Engineer: The target is the PTS sugar transporter subunit IIB from Mycoplasma.

Target sequence: MMKILLACSAGMSTSLLERSLNEHMKENGITGLAEAHDSGKAKQIFEDFDIVLLGPQVKFMLRDFQKLVGDKPVAVISPADYAMARADKVFEFAKEILKGGE

Starting nanobody sequence: QVQLVESGGGSAQPGGSLRLSCAVSGSVTYIYLMGWFRQAPGKQRELVARITIRKGRTNYADSVKGRFTISRDNGWNTVYLQSNSLKPEDSAVYYCNVRAAIAEENRLIDYWGQGTQVTVSS

Backbone model:
Amino acid sequence: MMKILLACSAGMSTSLLERSLNEHMKENGITGLAEAHDSGKAKQIFEDFDIVLLGPQVKFMLRDFQKLVGDKPVAVISPADYAMARADKVFEFAKEILKGGE
Amino acid sequence: QVQLVESGGGSAQPGGSLRLSCAVSGSVTYIYLMGWFRQAPGKQRELVARITIRKGRTNYADSVKGRFTISRDNGWNTVYLQSNSLKPEDSAVYYCNVRAAIAEENRLIDYWGQGTQVTVSS
């Protein structure tokens, strides 16, 4: 089960990308979950997830997140793929990163 | 954008040691692995050593096992190659390699340094 945390600006959502990621996994028979939360909430719940993906508007928090989460991967979603909710590209990026732990 | 700065190359006697360093700077948002390749005149570029950043897994060419050690700093923006028991066959240009993502793209890309010469006298 792949659990993806999207950390975003409050009110920006993210409903489209979150929904698109969940639909992408369902359509492809992948057991997983994507949840979008503002960056403050994400700092509280990250331990329940396998990877944290920051939206581009909170990219400035990258170092802070990396220090907080330790060995858990934290990466930034490109502005283009975020804006267009390209779930296939975002999911593949997350999968590629998680594969590197092996 | 992404810059790789290599240092530590130079000349050595057989049996000597050199320590190569490669510092990564610029717009990198995630580093997947770091490593060293080398290329001697008339030969293809070959892997020397590689380390994944998340798990610290290492991979070495057979020709350097037991003599070379790859490591990284805690901030994982610098990779080192400790090259012991050097042989004339180790003479080559050594290239730093980093597989990483930048903020503009959701994919891992290979970046290469300019190379640093290692020369072991015969």
């Amino acid at each position: 089960m792949m659990k993806i945390l999207l950390a975003c600006s409050a009110g920006m959502s993210t409903s489209l990308l979150e929904r698109s990621l969940n639909e992408h996994m369902k359509e492809n028979g992948i057991t997983g979950l994507a949840e979008a939360h503002d960056s403050g909430k994400a700092k509280q719940i990250f331990e329940d997830f396998d990877i944290v993906l920051l939206g581009p508007q909170v990219k400035f928090m990258l170092r802070d997140f990396q220090k907080l989460v330790g060995d858990k991967p934290v990466a930034v979603i490109s502005p283009a793929d975020y804006a267009m909710a390209r779930a296939d590209k975002v999911f593949e990026f997350a999968k590629e990163i998680l594969k590197g732990g092996e | 954008q992404v810059q790789l700065v290599e240092s530590g190359g130079g000349s050595a006697q057989p049996g000597g040691s050199l320590r190569l360093s490669c510092a990564v700077s610029g717009s990198v948002t995630y580093i997947y692995l770091m490593g060293w390749f080398r290329q001697a005149p008339g030969k293809q570029r070959e892997l020397v050593a590689r380390i994944t950043i998340r798990k610290g897994r290492t991979n070495y060419a057979d020709s350097v096992k037991g003599r070379f050690t790859i490591s990284r700093d805690n901030g994982w923006n610098t990779v080192y190659l400790q090259s012991n028991s050097l042989k004339p066959e180790d003479s080559a240009v050594y290239y730093c390699n980093v597989r990483a993502a930048i903020a503009e793209e959701n994919r891992l890309i290979d970046y290469w340094g300019q190379g640093t010469q290692v020369t072991v006298s015969s």

Analyst: Every structure and binding outcome here is computed rather than measured.

Engineer: With residues numbered sequentially along each chain, in what direction, if any, would the binder replacements Y32I, R54K and R107V move binding?

Analyst: Predicted binding stays about level, so the starting design remains the baseline. In CDR1, I32 keeps the tyrosine's contact with target G100 and adds target I97. In CDR2, position 54 shifts from target P73 to D71, and binder K55 loses target G101. Position 107 in CDR3 only grazes the target either way. The gains and losses may cancel.

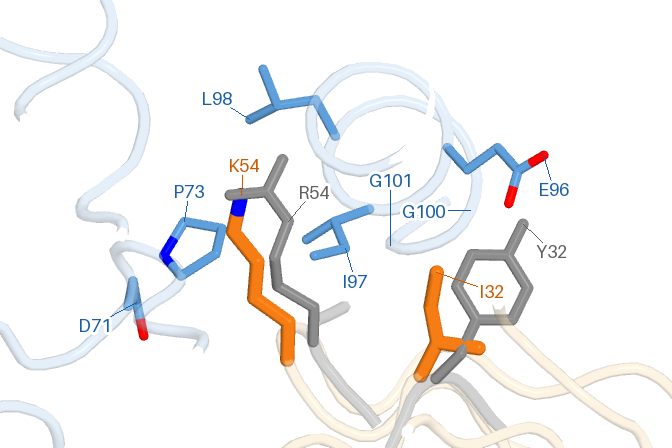
Binder R54K and Y32I near target D71, P73, I97 and G100, with old side chains gray, new ones orange and target residues blue. Throughout, dashed lines are the polar contacts of just the one model drawn; some don't hold up in repeat predictions, and the text doesn't count them.

Engineer: Does the Y30T mutant bind more tightly than the baseline?

Analyst: No, predicted binding is far weaker. Binder Y30 in CDR1 rests against target P73 and I97, whereas the mutant cannot be placed reliably. Threonine is probably too short to span those two nonpolar side chains.

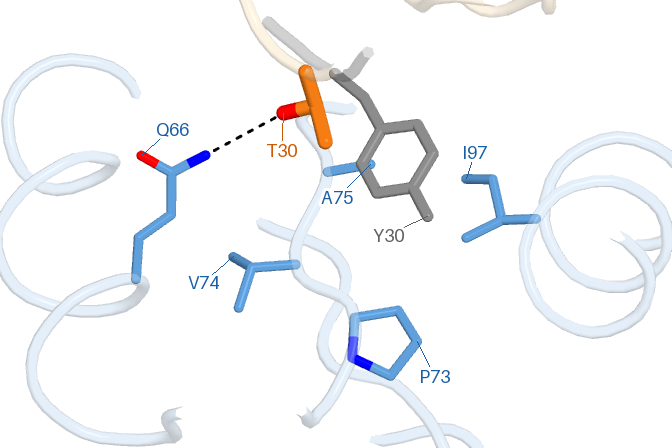
Binder Y30T beside target P73, A75 and I97.

Engineer: How do Y32N, R57Q and L108V alter the interaction?

Analyst: The modelled interaction is diminished. In the baseline, binder Y32 meets target G100, binder R57 hydrogen-bonds to the backbone of target E102, and binder L108 lies against target E96. All three side chains get shorter and may lose their reach, but the mutant's position is too uncertain to tell.

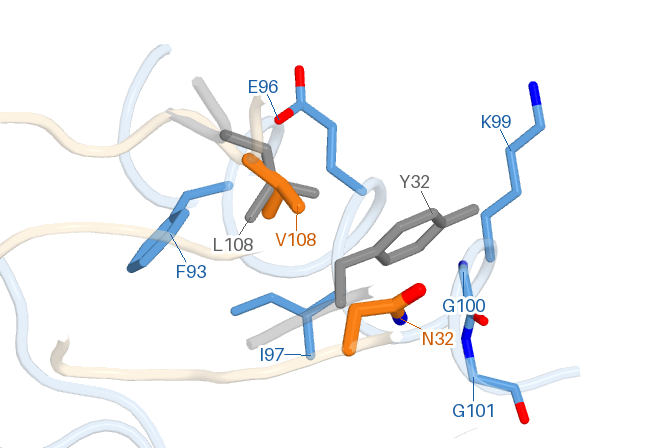
Binder Y32N and L108V near target E96, I97 and G100.

Engineer: Verdict on T29K, Y30L and L108Y?

Analyst: Strongly detrimental in the prediction, with no dependable bound arrangement. Binder T29 normally sits against target L62 and V76, a hydrophobic patch that may tolerate lysine poorly. The mutant also removes the ring at binder position 30 and adds bulk at 108, so the blame cannot be assigned.

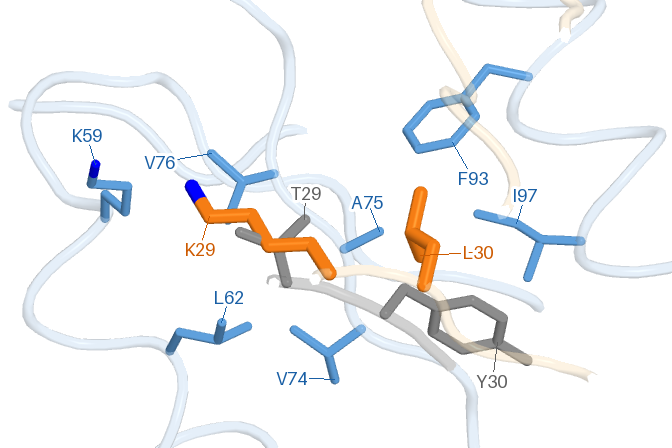
Binder Y30L and T29K laid onto the baseline pose, near target L62, V76 and I97.

Engineer: Is the combination T29F, R57N and N106W favourable or unfavourable?

Analyst: It is predicted to be very unfavourable. Binder N106 in CDR3 nestles among target I77, S78, D81 and F93, hydrogen-bonding to D81 and the S78 backbone. Tryptophan plausibly cannot fit there and keep those bonds. No trustworthy complex emerges, though, and the other two replacements also alter contact residues.

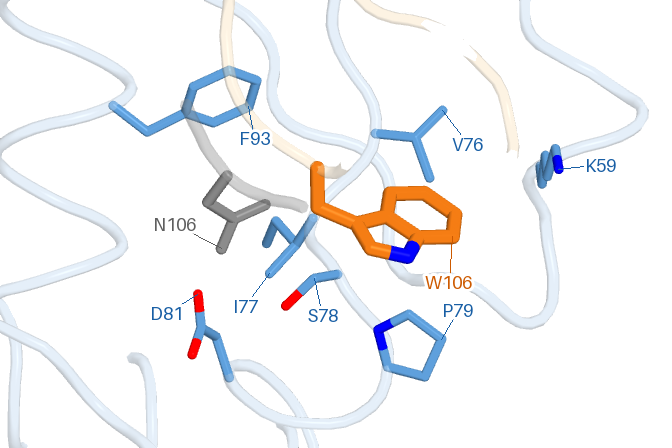
Binder N106W among target I77, S78, D81 and F93.

Engineer: Which way would T52N, R54F and R107Y move binding?

Analyst: Sharply downward, by prediction. Binder T52 and R107 only skim the target, while binder R54 leans on target P73. The mutant trades two flexible, positive arginines for aromatic rings, which may matter, but it has no settled placement that could show why.

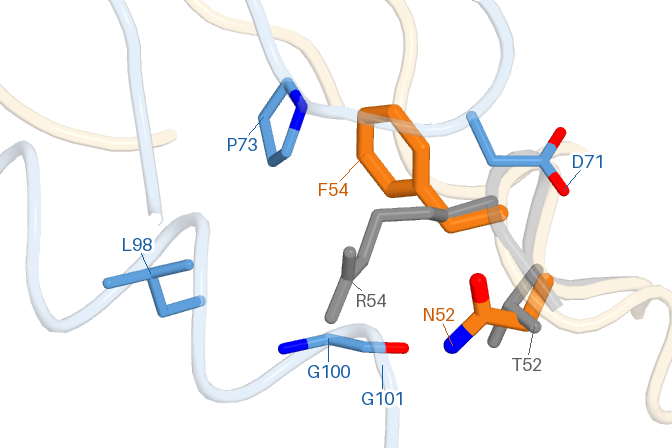
Binder R54F and T52N laid onto the baseline pose, near target D71, P73 and G100.

Engineer: Does the mutant with T29S, Y30F and N106F bind more tightly?

Analyst: No, it is expected to bind far more weakly, and its docking is uncertain. Phenylalanine at binder 106 cannot make asparagine's side-chain hydrogen bonds to target S78 and D81. That is a likely cost, although the methyl lost from binder T29 and the hydroxyl lost from Y30 could also contribute.

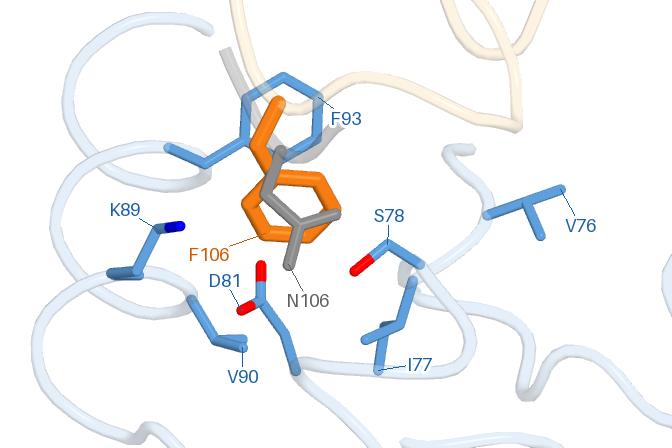
Binder N106F near target S78, D81, V90 and F93.

Engineer: What does K55Y do to the interaction?

Analyst: It weakens the predicted interaction. Binder K55 lies against target G101, near the end of the target chain, and with tyrosine no clear binding position remains. A flexible, positive side chain may suit that acidic terminus better than a neutral ring.

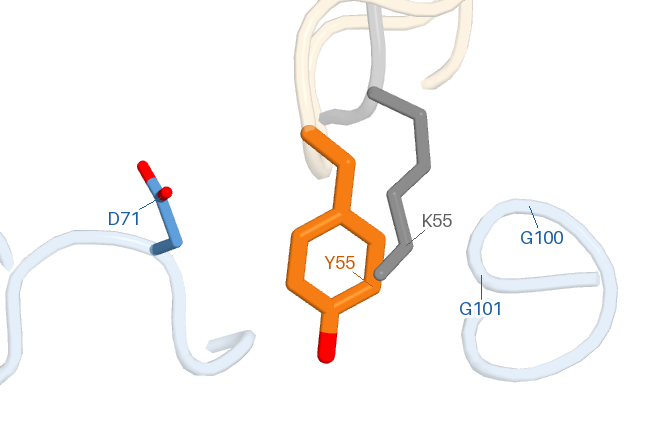
Binder K55Y near target D71, G100 and G101.

Engineer: What is the verdict on Y32F?

Analyst: Beneficial, as computed, and this mutant becomes the baseline. Binder F32 keeps the contact with target G100 and also reaches target I97. Only a hydroxyl is removed, which in this setting may let the ring settle against the nonpolar isoleucine.

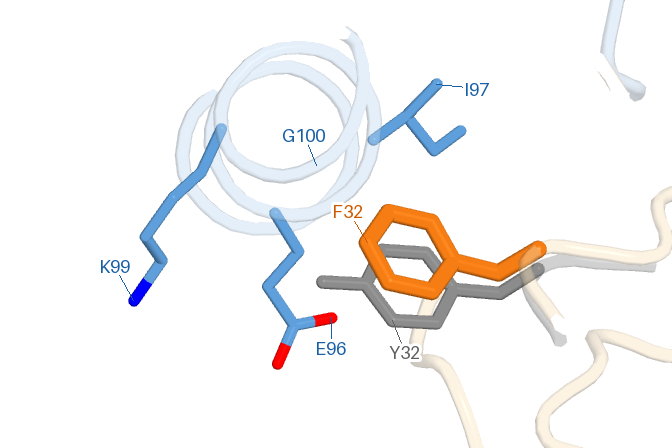
Binder Y32F beside target I97 and G100.

Engineer: Are N106L, R107Y and L108K together favourable or unfavourable?

Analyst: Highly unfavourable for predicted binding, with no reliable complex. Leucine is about the size of binder N106 but lacks its polar amide, which suggests that filling the space by target S78 and D81 is insufficient. Binder L108, which contacts target E96 and bonds to it through its own backbone, changes too, as does R107, so the cause is not isolated.

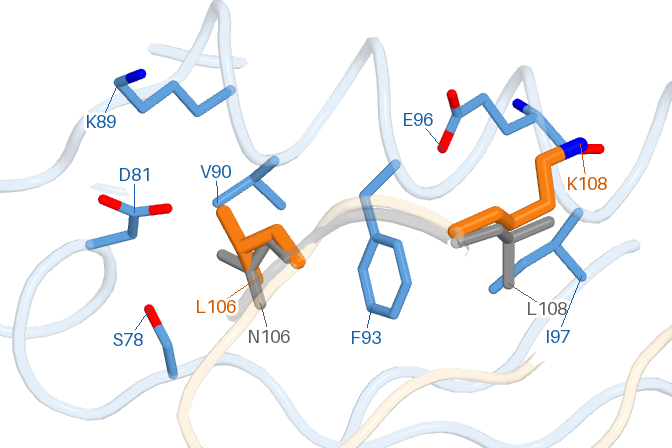
Binder N106L and L108K laid onto the baseline pose, near target S78, D81, F93 and E96.

Engineer: In what direction, if any, would A103V move binding?

Analyst: Steeply downward in the model. Binder A103 in CDR3 sits against target K59, and the valine mutant has no convincing placement. So large an effect from so small an addition suggests little room for a branched side chain, either against the target or within the loop.

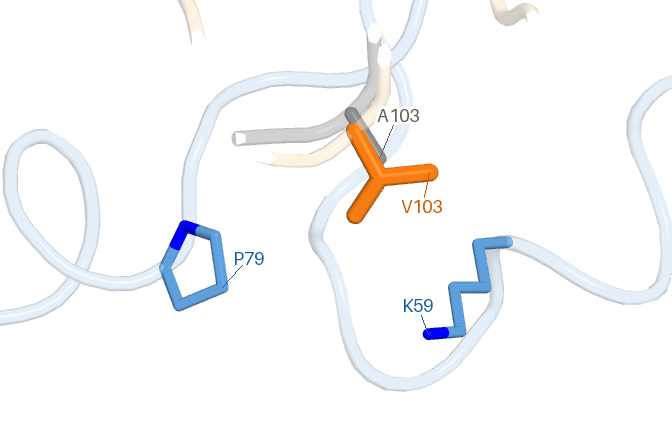
Binder A103V near target K59 and P79.

Engineer: Do F32H, I102T and N106S give tighter binding than the baseline?

Analyst: Yes, predicted binding is tighter, and all three carry forward. Binder S106 gives up packing against target I77 and S78, but keeps the bonds to D81 and the S78 backbone and adds one to the S78 side chain. Binder H32 retains target I97 and G100, binder T102 makes no lasting contact, and binder L108 gains target I97. The new hydroxyl at 106 is a plausible cause, though it is not tested alone.

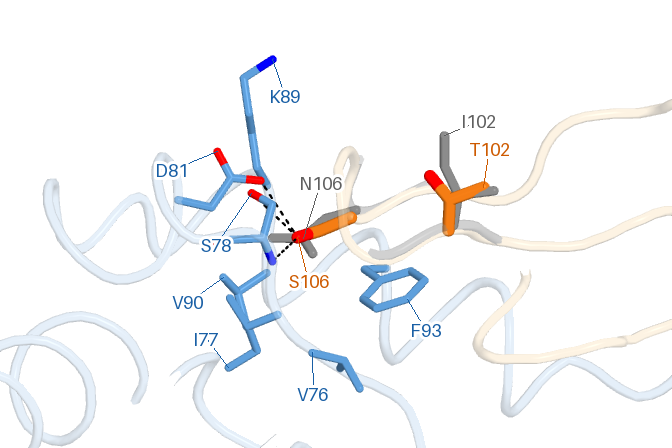
Binder N106S and I102T with target S78, D81 and F93.

Engineer: How do H32Y, L33Y and S106T alter the interaction?

Analyst: The computed interaction is enhanced, making this the new baseline. Binder T106 keeps serine's hydrogen bonds and adds packing against target I77 and V90, presumably through its extra methyl. The restored binder Y32 bonds to the backbone of target G100, while binder Y33 has no consistent target contact. Binder R54 leaves target D71 for G100, and binder R54 and K55 gain bonds to the target backbone at L98 and G101, respectively. The credit may be shared.

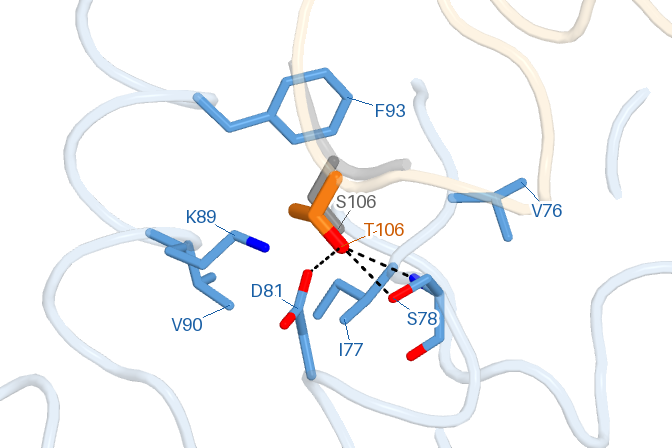
Binder S106T among target I77, S78, D81, V90 and F93.

Engineer: Verdict on V28I, R57G and T106L?

Analyst: Severely detrimental, by prediction, and the binding position becomes uncertain. Leucine removes the binder hydroxyl that serves target S78 and D81, and glycine removes the side chain that reaches the backbone of target E102. Binder V28 bonds to target R63 through its own backbone, which isoleucine could in principle preserve.

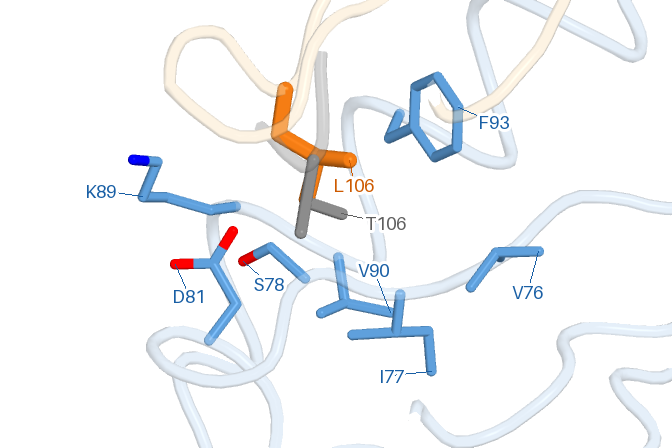
Binder T106L near target I77, S78, D81 and V90.

Engineer: Would E104L, R107L and L108M be favourable or unfavourable?

Analyst: Unfavourable, as modelled. Binder positions 104 and 107 only brush target S78 and F93, before and after, so the new leucines appear to bury little. Binder M108 keeps target E96 but exchanges F93 for I97, and the backbone of binder T29 loses its bond to target Q66. Either loss could contribute.

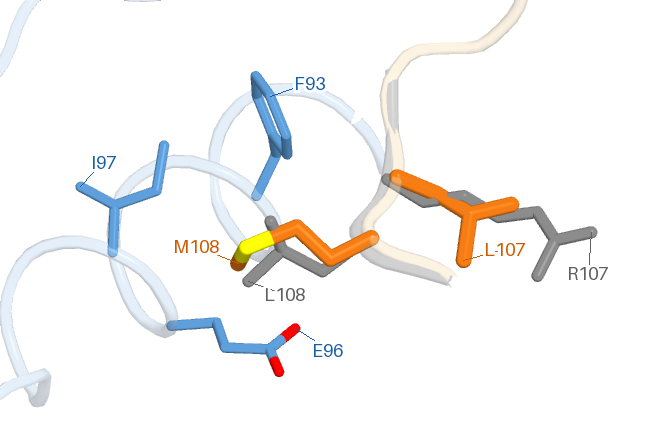
Binder L108M and R107L near target F93, E96 and I97.

Engineer: Where would K55Q, R57E and A103Q take binding?

Analyst: A long way down in the prediction, leaving no credible docking. Binder K55 and R57 bond to the target backbone at G101 and E102. Removing both positive charges and putting glutamate by that acidic terminus probably hurts. Glutamine also enlarges binder position 103 beside target K59, where valine already fares badly.

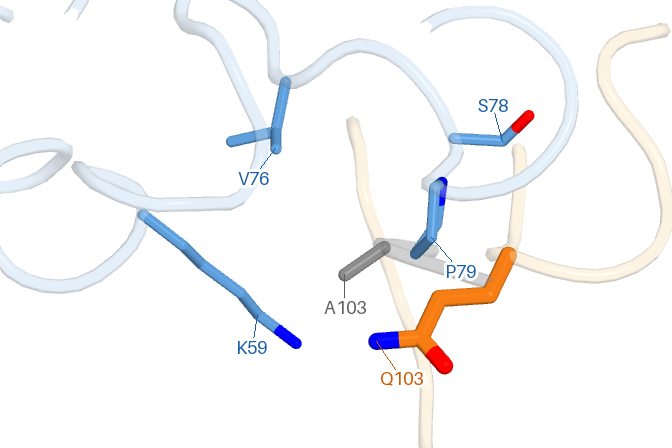
Binder A103Q near target K59, V76, S78 and P79.

Engineer: Does the R54D mutant hold the target more tightly?

Analyst: No, its predicted binding is far weaker. Binder R54 lies along target P73, G100 and G101 and bonds to the L98 backbone. Aspartate merely grazes target D71, and binder K55 loses its bond to target G101 as well. The short acidic side chain cannot donate arginine's hydrogen bond and may be repelled by target D71.

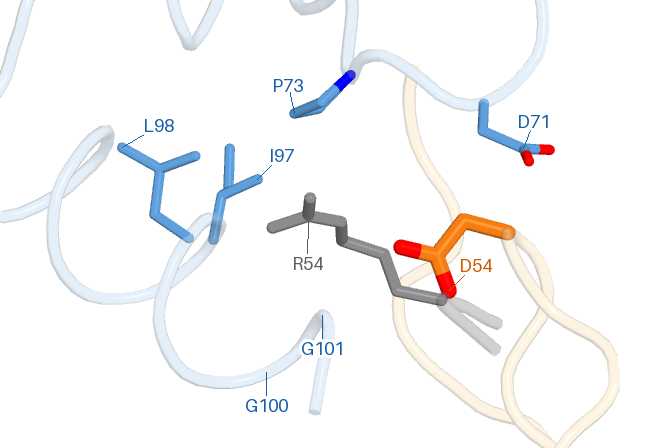
Binder R54D near target D71, P73, L98 and G101.

Engineer: How is the interaction affected by Y32Q, E105T and T106S?

Analyst: It is predicted to be diminished. Binder S106 keeps its hydrogen bonds but loses packing against target I77, D81 and V90. Binder Q32 bonds to the target backbone at E96 and I97 instead of G100 and stops packing against I97, while binder T105 stays peripheral. Binder R54 and K55 also lose their bonds to target L98 and G101. The new polar contacts apparently do not repay these losses.

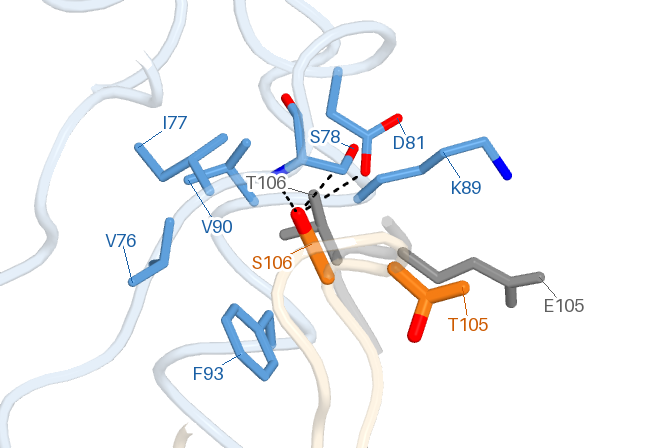
Binder T106S and E105T near target V76, I77, S78, D81 and V90.

Engineer: And the verdict on Y30F, E104Q and L108Y?

Analyst: Strongly detrimental to expected binding. In the baseline, binder Y30 covers target P73, A75 and I97, binder L108 meets target F93 and E96, and binder E104 hardly reaches target S78. The mutant cannot be positioned with confidence, and these contacts do not reveal whether the lost hydroxyl, lost charge or added bulk is responsible.

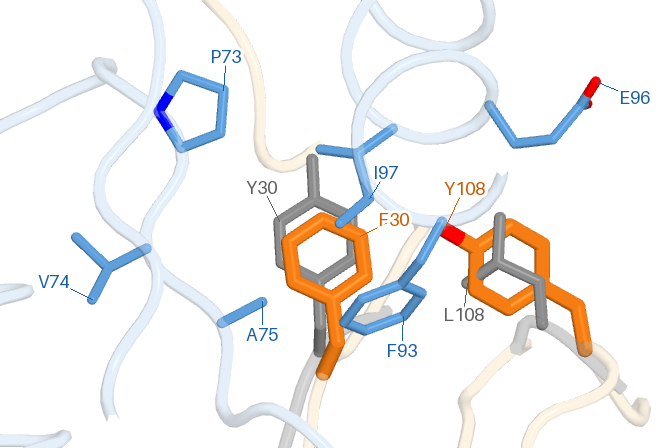
Binder Y30F and L108Y near target P73, A75, F93, E96 and I97.

Engineer: Which design is best overall?

Analyst: The one produced by H32Y, L33Y and S106T. Because position 32 returns to tyrosine, it differs from the start only by L33Y, I102T and N106T. Its predicted binding is far better than the starting design's, and its interface is modelled with confidence.

Final sequence: QVQLVESGGGSAQPGGSLRLSCAVSGSVTYIYYMGWFRQAPGKQRELVARITIRKGRTNYADSVKGRFTISRDNGWNTVYLQSNSLKPEDSAVYYCNVRAATAEETRLIDYWGQGTQVTVSS

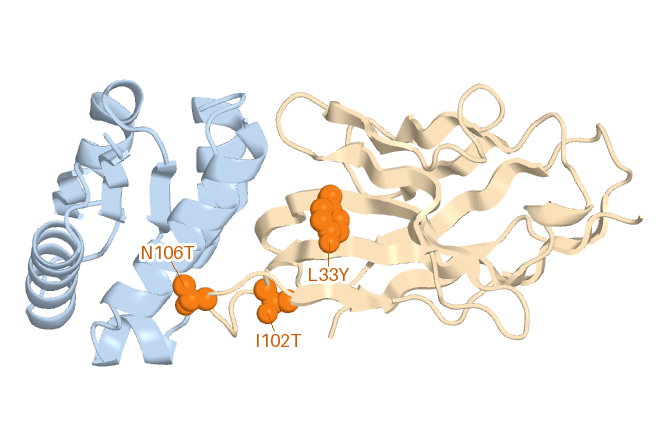
The whole final complex, with the target pale blue, the binder pale orange and the side chains of L33Y, I102T and N106T as orange spheres.

Engineer: What does this target want from a binder?

Analyst: The predictions favour a small hydrogen-bonding side chain at binder 106. Threonine suits both the polar target S78 and D81 and the nonpolar I77, V90 and F93. Elsewhere in CDR3, they favour alanine at 103 against target K59 and leucine at 108 against target F93 and E96. The final model also has binder A101 on target F93 and a salt bridge from binder R99 to target E96, though neither position is varied.

In CDR1, they favour keeping T29 against target L62 and V76, tyrosine at binder 30 across target P73, A75 and I97, and an aromatic ring at binder 32 by target I97 and G100. In CDR2, the long, positive R54, K55 and R57 supply hydrogen bonds to the target's C-terminal backbone.

The clearest things to avoid, from single replacements, are threonine at binder 30, aspartate at 54, tyrosine at 55 and valine at 103. Large hydrophobic side chains at 106 also consistently accompany much weaker predicted binding, although always alongside other replacements.